# Designing a minibinder against a plant cystatin domain

The target is a cystatin domain from a flowering plant of the Pentapetalae. Cystatins are best known as inhibitors of cysteine proteases.

Target sequence: MLCDGICGIPGGWQPITNLKDPHVVEIAEFAVTQHNKVAKENLKFESVIKGETQVVAGMNYKLVLAAKDGEAENNYEAVVWEKAWLGYRNLTSFKIVHS

The site takes in the target's N-terminal stretch (I6 to T17), D21 and H23, a hairpin running from T53 to Y61, and the segment from E82 to L86. The starting design, a 94-residue minibinder, meets it with helices 1, 4 and 6.

Starting sequence: DDPLNINMMINDGLLFAAKNKSLFRKFIDYDEDDNEKFLEEIYKEAKKVSDKDLSSRMKRFLKMMEKYGAKKIAKLMSPSQMKLFRENIREILQ

This is the structural model for those sequences.
Amino acid sequence: MLCDGICGIPGGWQPITNLKDPHVVEIAEFAVTQHNKVAKENLKFESVIKGETQVVAGMNYKLVLAAKDGEAENNYEAVVWEKAWLGYRNLTSFKIVHS
Amino acid sequence: DDPLNINMMINDGLLFAAKNKSLFRKFIDYDEDDNEKFLEEIYKEAKKVSDKDLSSRMKRFLKMMEKYGAKKIAKLMSPSQMKLFRENIREILQ
Repeated sequence: MLCDGICGIPGGWQPITNLKDPHVVEIAEFAVTQHNKVAKENLKFESVIKGETQVVAGMNYKLVLAAKDGEAENNYEAVVWEKAWLGYRNLTSFKIVHS
Repeated sequence: DDPLNINMMINDGLLFAAKNKSLFRKFIDYDEDDNEKFLEEIYKEAKKVSDKDLSSRMKRFLKMMEKYGAKKIAKLMSPSQMKLFRENIREILQ
């Protein structure tokens, strides 16, 4: 769906260059914590493997992260929408990535 | 020493504006088409905030603006990034 060029069109996805950025890690931890709460699981966040950002009304983060499910480590893709000025975050997608 | 990441700088800048709405109020209807001049004016207003009132992300925004300058940042921003930056600032200030 396109606005007639008068709406803010989302920017393209841009790679995250510093995966150790404290805010990026915070978003990843939020994603795992929120997923655990909703799915009643006990995943343990390990690290961010890669990610992208997209300017919208706020910012979208699309992250591939590693987390442990018991002894097994899996990769997950999470999408988080943030409006930092409102202190707002929403986990909009969380799914296992099979290699 | 991180390379310039435009989206992270934009997000830091939006937080800056949100924490300092009264200082940034003029940007509600600031009709400046020149992206470099727009960014210069953002930076001029942001510099007015005393150090004690700056969060780490606000300091990072200032450092990136100082290090790269408005001209280079405006040149690296895509039209959509700049448009969304302007629009998000206006939303914050409403």

Nothing here is measured: all structures and effects on binding come from computational prediction. Replacements always refer to the binder, and each mutant is built on and compared with the baseline, the best design so far.

## L14→G/L15→Y/E87→R/E91→Y

This mutant is predicted to bind far more weakly than the starting design. In the baseline, L14 rests against target W85 and E91 forms a salt bridge with target K83, while L15 and E87 contribute little. Glycine removes a hydrophobic side chain and tyrosine a negative charge. Either could matter, but the mutant has no reliable placement to inspect.

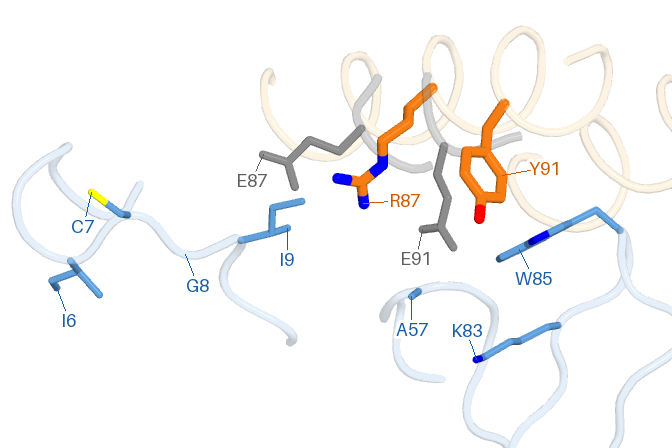
E91→Y and E87→R near target K83 and W85, with old side chains gray, new ones orange and target residues blue. Dashes in these pictures mark polar contacts in a single prediction; the discussion ignores those that don't recur across predictions.

## L4→E/N11→S/L84→N

On this prediction, L4→E/N11→S/L84→N would make binding about the same, so the baseline stays. S11 keeps contact with target M59 but gives up hydrogen bonds to Y61 and E82. N84 loses target I9, stays against V55 and V56, and hydrogen-bonds to the V55 backbone. E4 grazes target T17, and binder Q81 loses its bond to target Q14. Gains and losses may cancel.

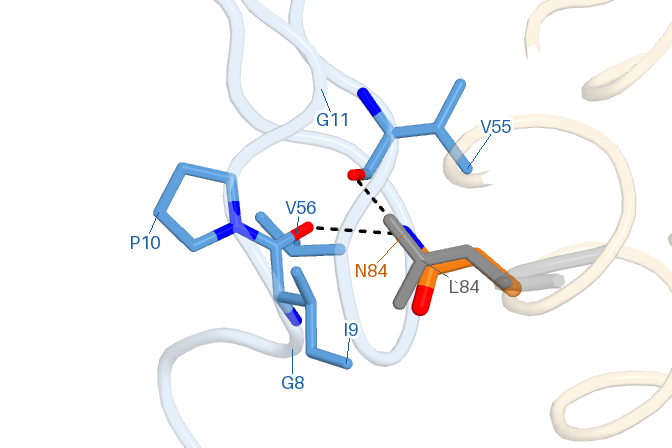
L84→N beside target I9, V55 and V56.

## N5→L/Q81→N/K83→F/E87→Y

Think of this set as a large downgrade to predicted binding. Of the replaced residues, only Q81 has a firm contact, a hydrogen bond to target Q14. That bond also vanishes in the previous mutant without an overall penalty, so the old contacts hardly explain why this one finds no dependable pose.

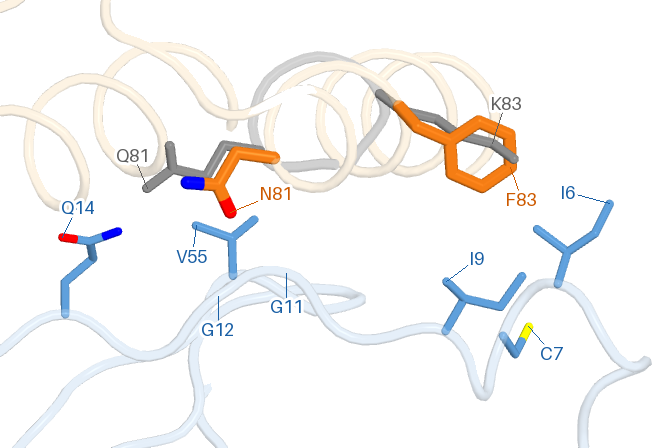
Q81→N and K83→F near target I9, Q14 and V55.

## P3→S/L4→Q/E45→S/I92→A

The modelled outcome is a more stable complex, and all these replacements enter the baseline. A92 still touches target W85 despite its smaller size. Q4 now brushes target T17 in place of P3, while position 45 has no steady contact. The binder shifts, losing the contacts of I10 with target V55 and Q81 with target Q14. Alanine may let helix 6 settle more comfortably, though the contacts show no clear gain.

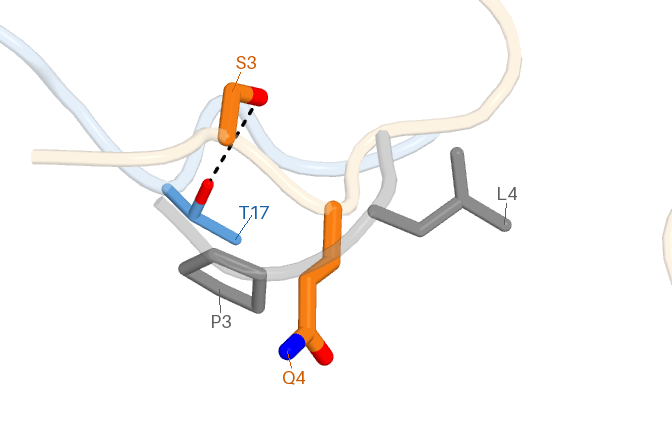
L4→Q and P3→S beside target T17.

## N5→S/I6→Y/L15→S/L84→I

The prediction places this mutant far below the baseline, with no trustworthy pose. In the baseline, N5 hydrogen-bonds to the backbone of target P15 and L84 lies against target V55 and V56; I6 and L15 only skim the surface. Isoleucine preserves hydrophobicity but branches closer to the backbone, which might fit the valines poorly.

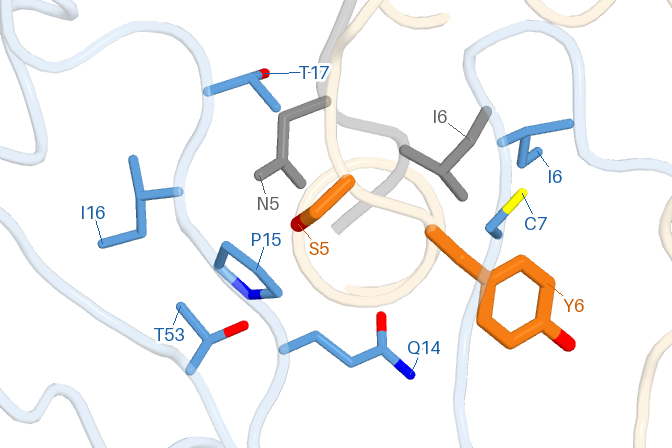
N5→S and I6→Y near target Q14, P15 and T17.

## N11→S/E41→D/I89→M

Against the baseline, this variant is expected to bind much more tightly, and it becomes the new baseline. S11 only grazes target M59, Y61 and E82, where asparagine made firm contacts. Neither D41 nor M89 steadily touches the target. Binder L84 gains target P10, while N5 loses its bond to target P15 and N7 its contact with target V55.

A smaller residue at 11 may allow better seating. However, N11→S also appeared in a neutral mutant, so it cannot take the credit alone.

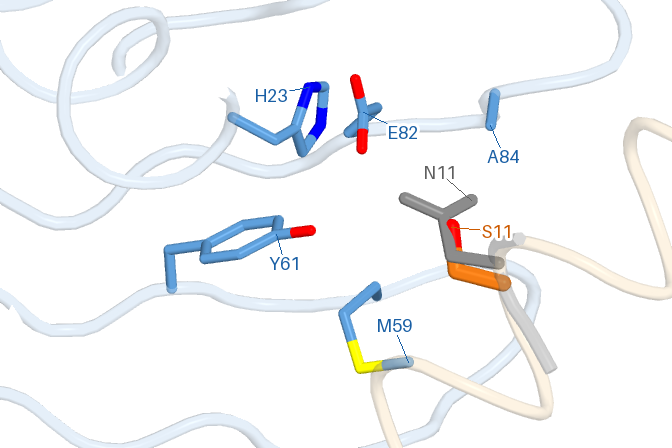
N11→S facing target M59, Y61 and E82.

## N7→D/M8→I/R57→Y/A92→T

These replacements would, by prediction, make binding far weaker and leave the pose uncertain. Baseline N7 hydrogen-bonds to target T53 and Q14 and lies against M59. Aspartate has a similar shape but lacks the amide's hydrogen-bond donor, a plausible cost. The mutant also alters R57 at target H23, A92 at target W85 and the peripheral M8.

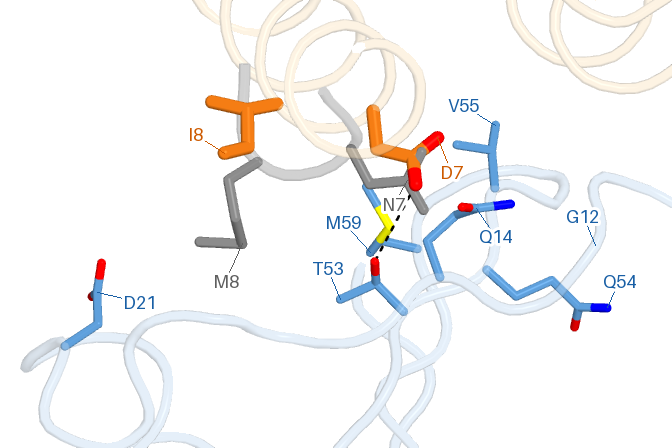
N7→D and M8→I near target Q14, T53 and M59.

## R57→Q/L84→E

Count R57→Q/L84→E as a major downgrade in computed binding. Q57 loses the arginine's contact with target H23. E84 remains against target V55 and V56 but loses P10, and placing a charge on that hydrophobic patch is probably costly. New contacts from binder N7 and I10 to target V55 do not compensate.

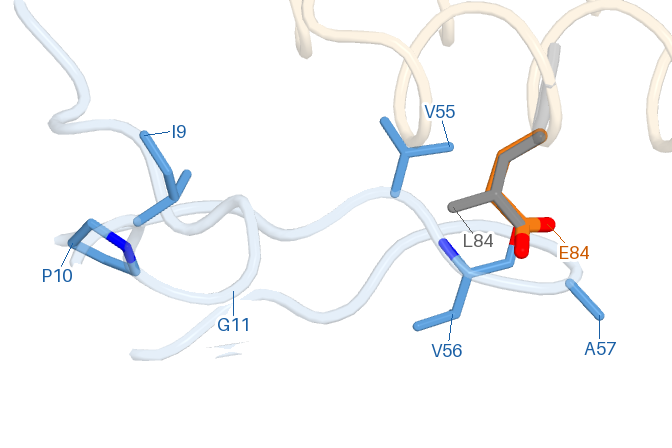
L84→E beside target P10, V55 and V56.

## E91→R/A92→G

This pair strongly destabilizes the predicted complex, and no convincing pose emerges. Baseline E91 pairs with target K83, and both E91 and A92 touch target W85. Arginine would put a positive charge beside the lysine, while glycine removes a methyl group and tends to loosen helices.

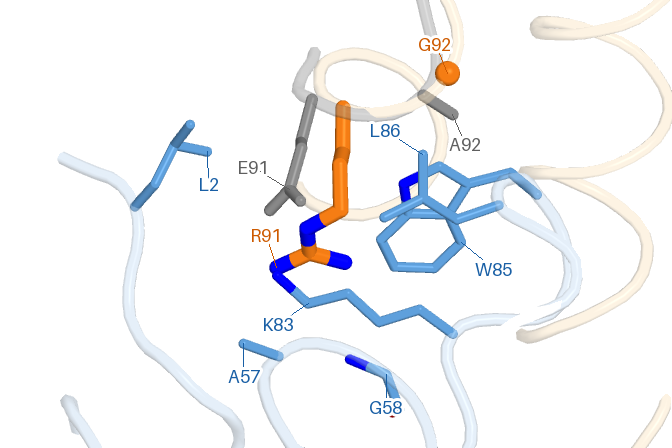
E91→R and A92→G, laid onto the earlier design's pose, near target K83 and W85.

## N7→H/L15→F/L84→M/N88→G

Predicted binding lands far below the baseline, without a reliable pose. Baseline N88 hydrogen-bonds to the backbone of target V56 and G58 and rests on A57 and W85; glycine has no side chain for this job. N7's hydrogen-bond network and L84's hydrophobic fit change too, as does the peripheral L15, so the cause cannot be singled out.

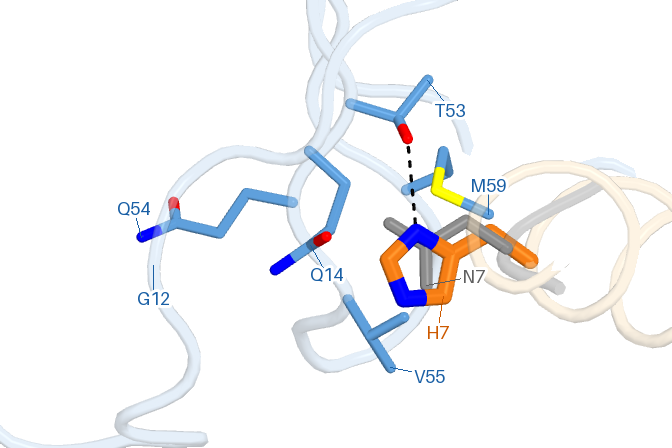
N7→H among target Q14, T53 and M59.

## R60→K/A92→V

The R60→K/A92→V variant is predicted to bind more weakly than the baseline. K60 keeps the salt bridge to target D21, V92 still touches target W85, and binder N7 gains target V55. These contacts do not explain the decline, though valine's poorer helix preference or lysine's different geometry might.

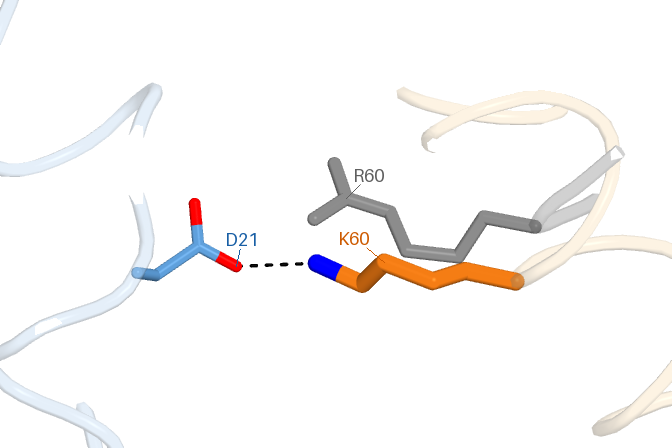
R60→K opposite target D21.

## I6→Y/K83→I/E91→F

On this prediction, binding would be much weaker. Binder Y6 reaches target I6, C7 and G8, and binder N5 gains hydrogen bonds to target P15 and T53, while I83 stays clear. But F91, though still against target W85, cannot form the salt bridge to target K83. The pose shifts and L84 loses target P10. New contacts evidently need not make up for lost ones.

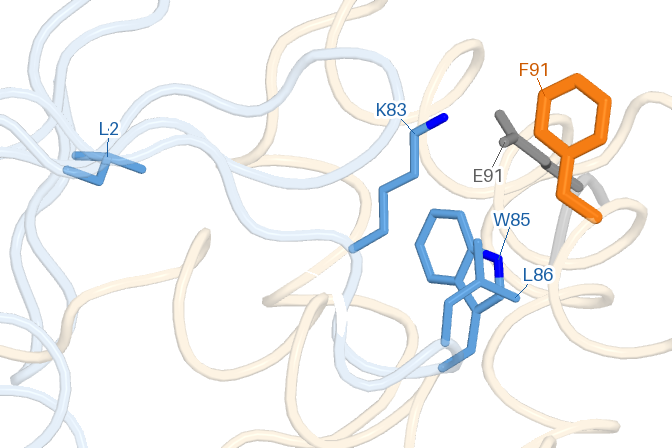
E91→F beside target K83 and W85.

## M8→I/L14→I/E91→H

Think of these replacements as a steep downgrade to modelled binding. I8 remains marginal and I14 keeps target W85. H91 abandons target K83 and W85 for target G5 and I6, hydrogen-bonding to the G5 backbone. Binder N88 also loses target A57. Despite small gains along helix 1, the missing charge pair is again a likely cost.

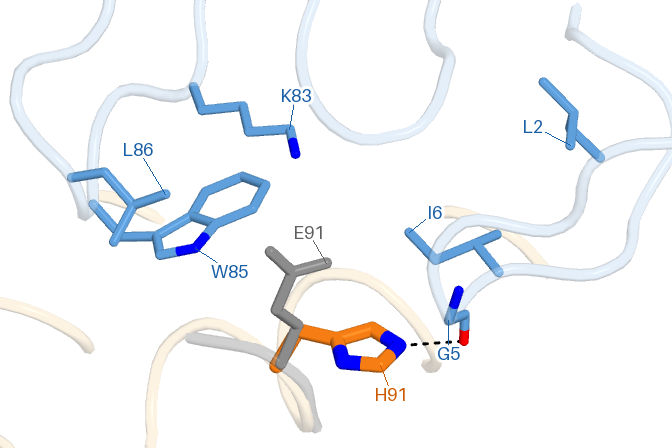
E91→H with target G5, I6, K83 and W85.

## N7→I/R60→E/L84→K/E91→I

The computed outcome is a greatly destabilized complex with no settled pose. Isoleucine cannot supply N7's side-chain hydrogen bonds or E91's salt bridge. E60 would face the like charge of target D21, and K84 would bring a charge to the target's valines. Any of these could contribute.

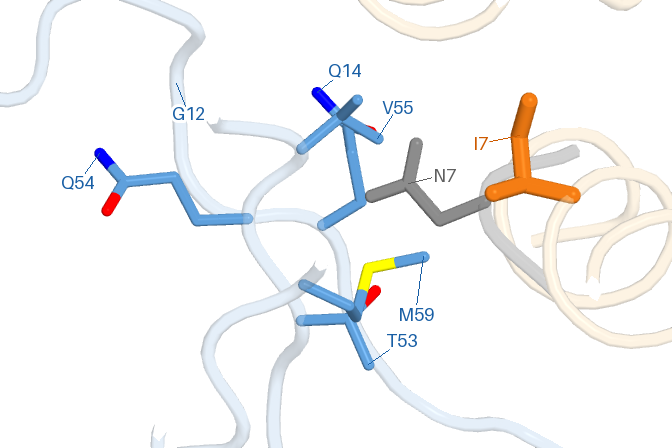
N7→I near target Q14, T53 and M59.

## R57→V/Q81→N/K83→N

Modelling puts this mutant far below the baseline. N81 retains contact with target V55, and binder position 83 remains out of touch. V57 no longer reaches target H23, and the unchanged R60 loses its salt bridge to target D21, suggesting that helix 4 has lost its hold. L84 also loses target P10, while N7 and M8 pick up target V55 and V24, respectively.

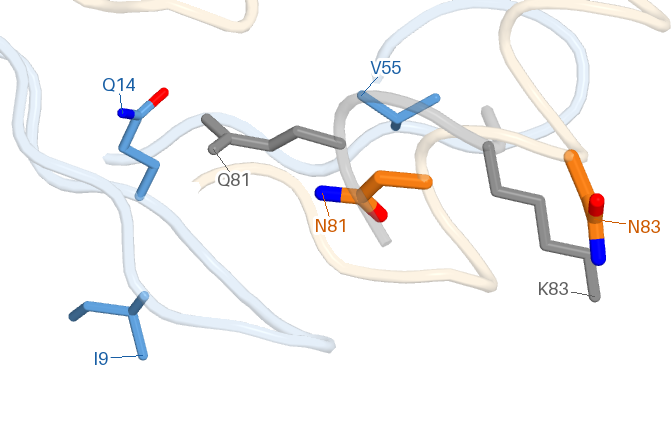
Q81→N and K83→N near target I9, Q14 and V55.

## R57→S/L84→D/E91→R

Compared with the baseline, this variant is expected to bind far more weakly, and its placement is uncertain. Serine is probably too short to reach target H23, aspartate brings a charge to target P10, V55 and V56, and arginine would repel target K83.

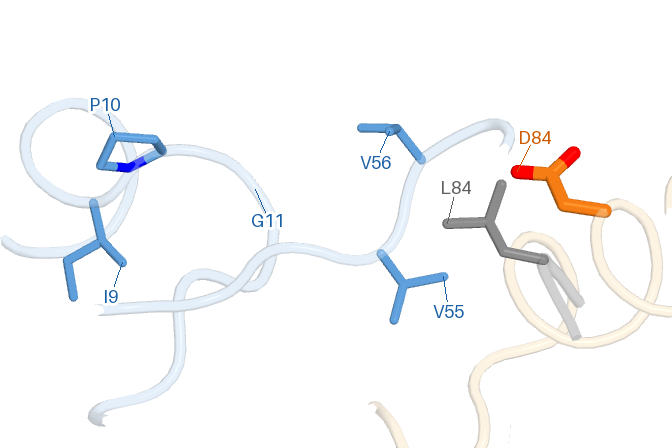
L84→D beside target P10, V55 and V56.

## D2→L/N7→I/M8→Y/L84→H

These replacements are predicted to weaken binding greatly. I7 still sits against target Q14, T53 and M59 but makes none of asparagine's hydrogen bonds, suggesting that filling the space is not enough. H84 keeps the target's valines and loses P10. Y8 gains target D21, while L2 makes no steady contact. In the shifted pose, I10 gains target V55 and R57 leaves target H23.

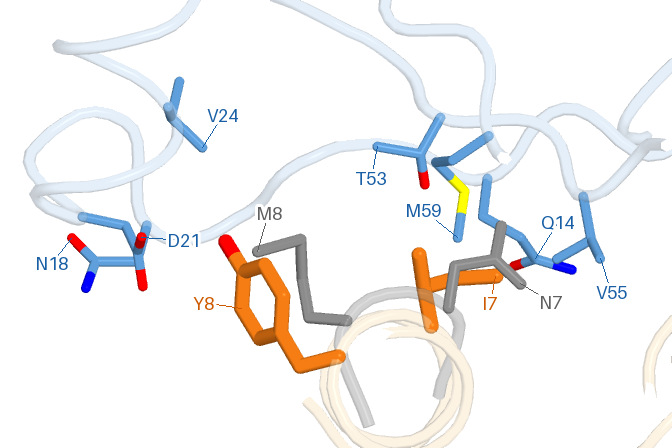
N7→I and M8→Y near target Q14, D21, T53 and M59.

## N5→H/S80→Q

Think of N5→H/S80→Q as an upgrade to predicted binding; both are carried forward. H5 rests against target T17, where N5 had no steady contact. S80 only skimmed target I9 to G12, whereas the longer Q80 lies against I9 and hydrogen-bonds to its backbone. Binder N7 also regains target V55. Both replacements plausibly help by extending the rim while sparing the central contacts.

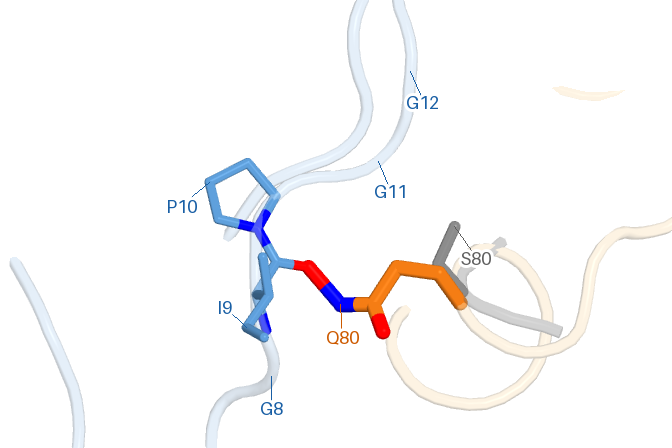
S80→Q beside the target loop from G8 to G12.

## L84→F/E91→D

The predicted complex is sharply destabilized, with no dependable pose. Both replacements preserve chemical class but alter size. Phenylalanine may crowd the place leucine fills at target P10, V55 and V56, and aspartate may be too short to reach target K83.

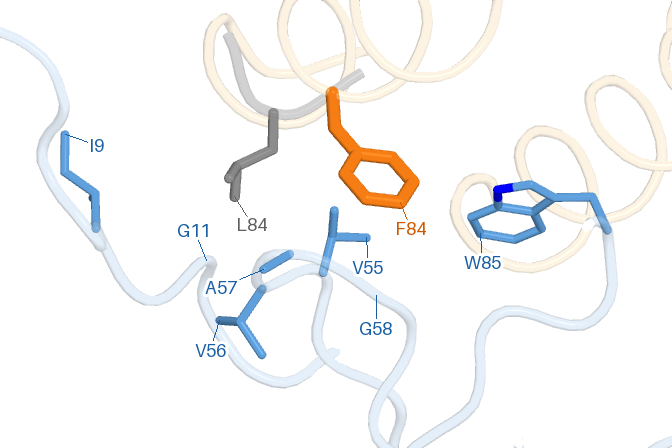
L84→F near target V55, V56 and A57.

## The best design and what the target wants

The best design carries P3→S/L4→Q/N5→H/N11→S/E41→D/E45→S/S80→Q/I89→M/I92→A. It is predicted to bind far better than the starting design, with a confidently modelled interface.

Final sequence: DDSQHINMMISDGLLFAAKNKSLFRKFIDYDEDDNEKFLEDIYKSAKKVSDKDLSSRMKRFLKMMEKYGAKKIAKLMSPQQMKLFRENMREALQ

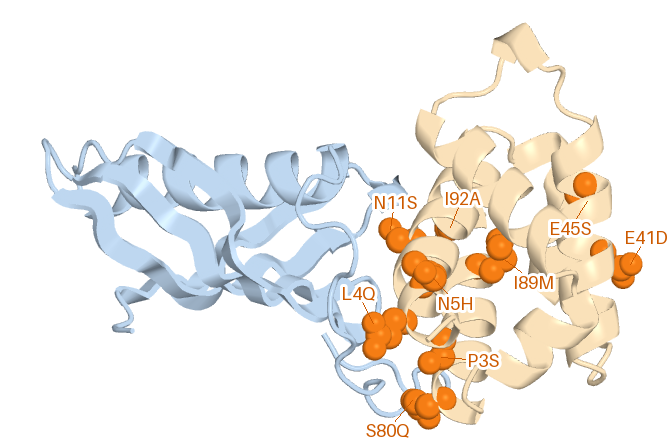
The final complex, with the target pale blue, the binder pale orange and side chains that differ from the start as orange spheres.

The predictions favor a hydrophobic center secured by polar contacts. Binder I10 meets target V55, L84 covers target P10, V55 and V56, and L14, A18 and a small A92 meet target W85. Around them, the favored side chains are amides: N7 for target Q14 and T53, N88 for the backbone of target V56 and G58, and Q80 for the backbone of target I9.

They also favor keeping E91 opposite target K83, R60 opposite target D21 and the long R57 against target H23. There appears to be room for change at positions 3 to 5, near target Q14 to T17, and for a small serine at 11.

The predictions argue against charged or aromatic residues at 84, where only asparagine appeared in a mutant that held level, and against replacing N7, R57 or E91. Since every mutant combines replacements, these preferences are inferred from recurring patterns and modelled contacts.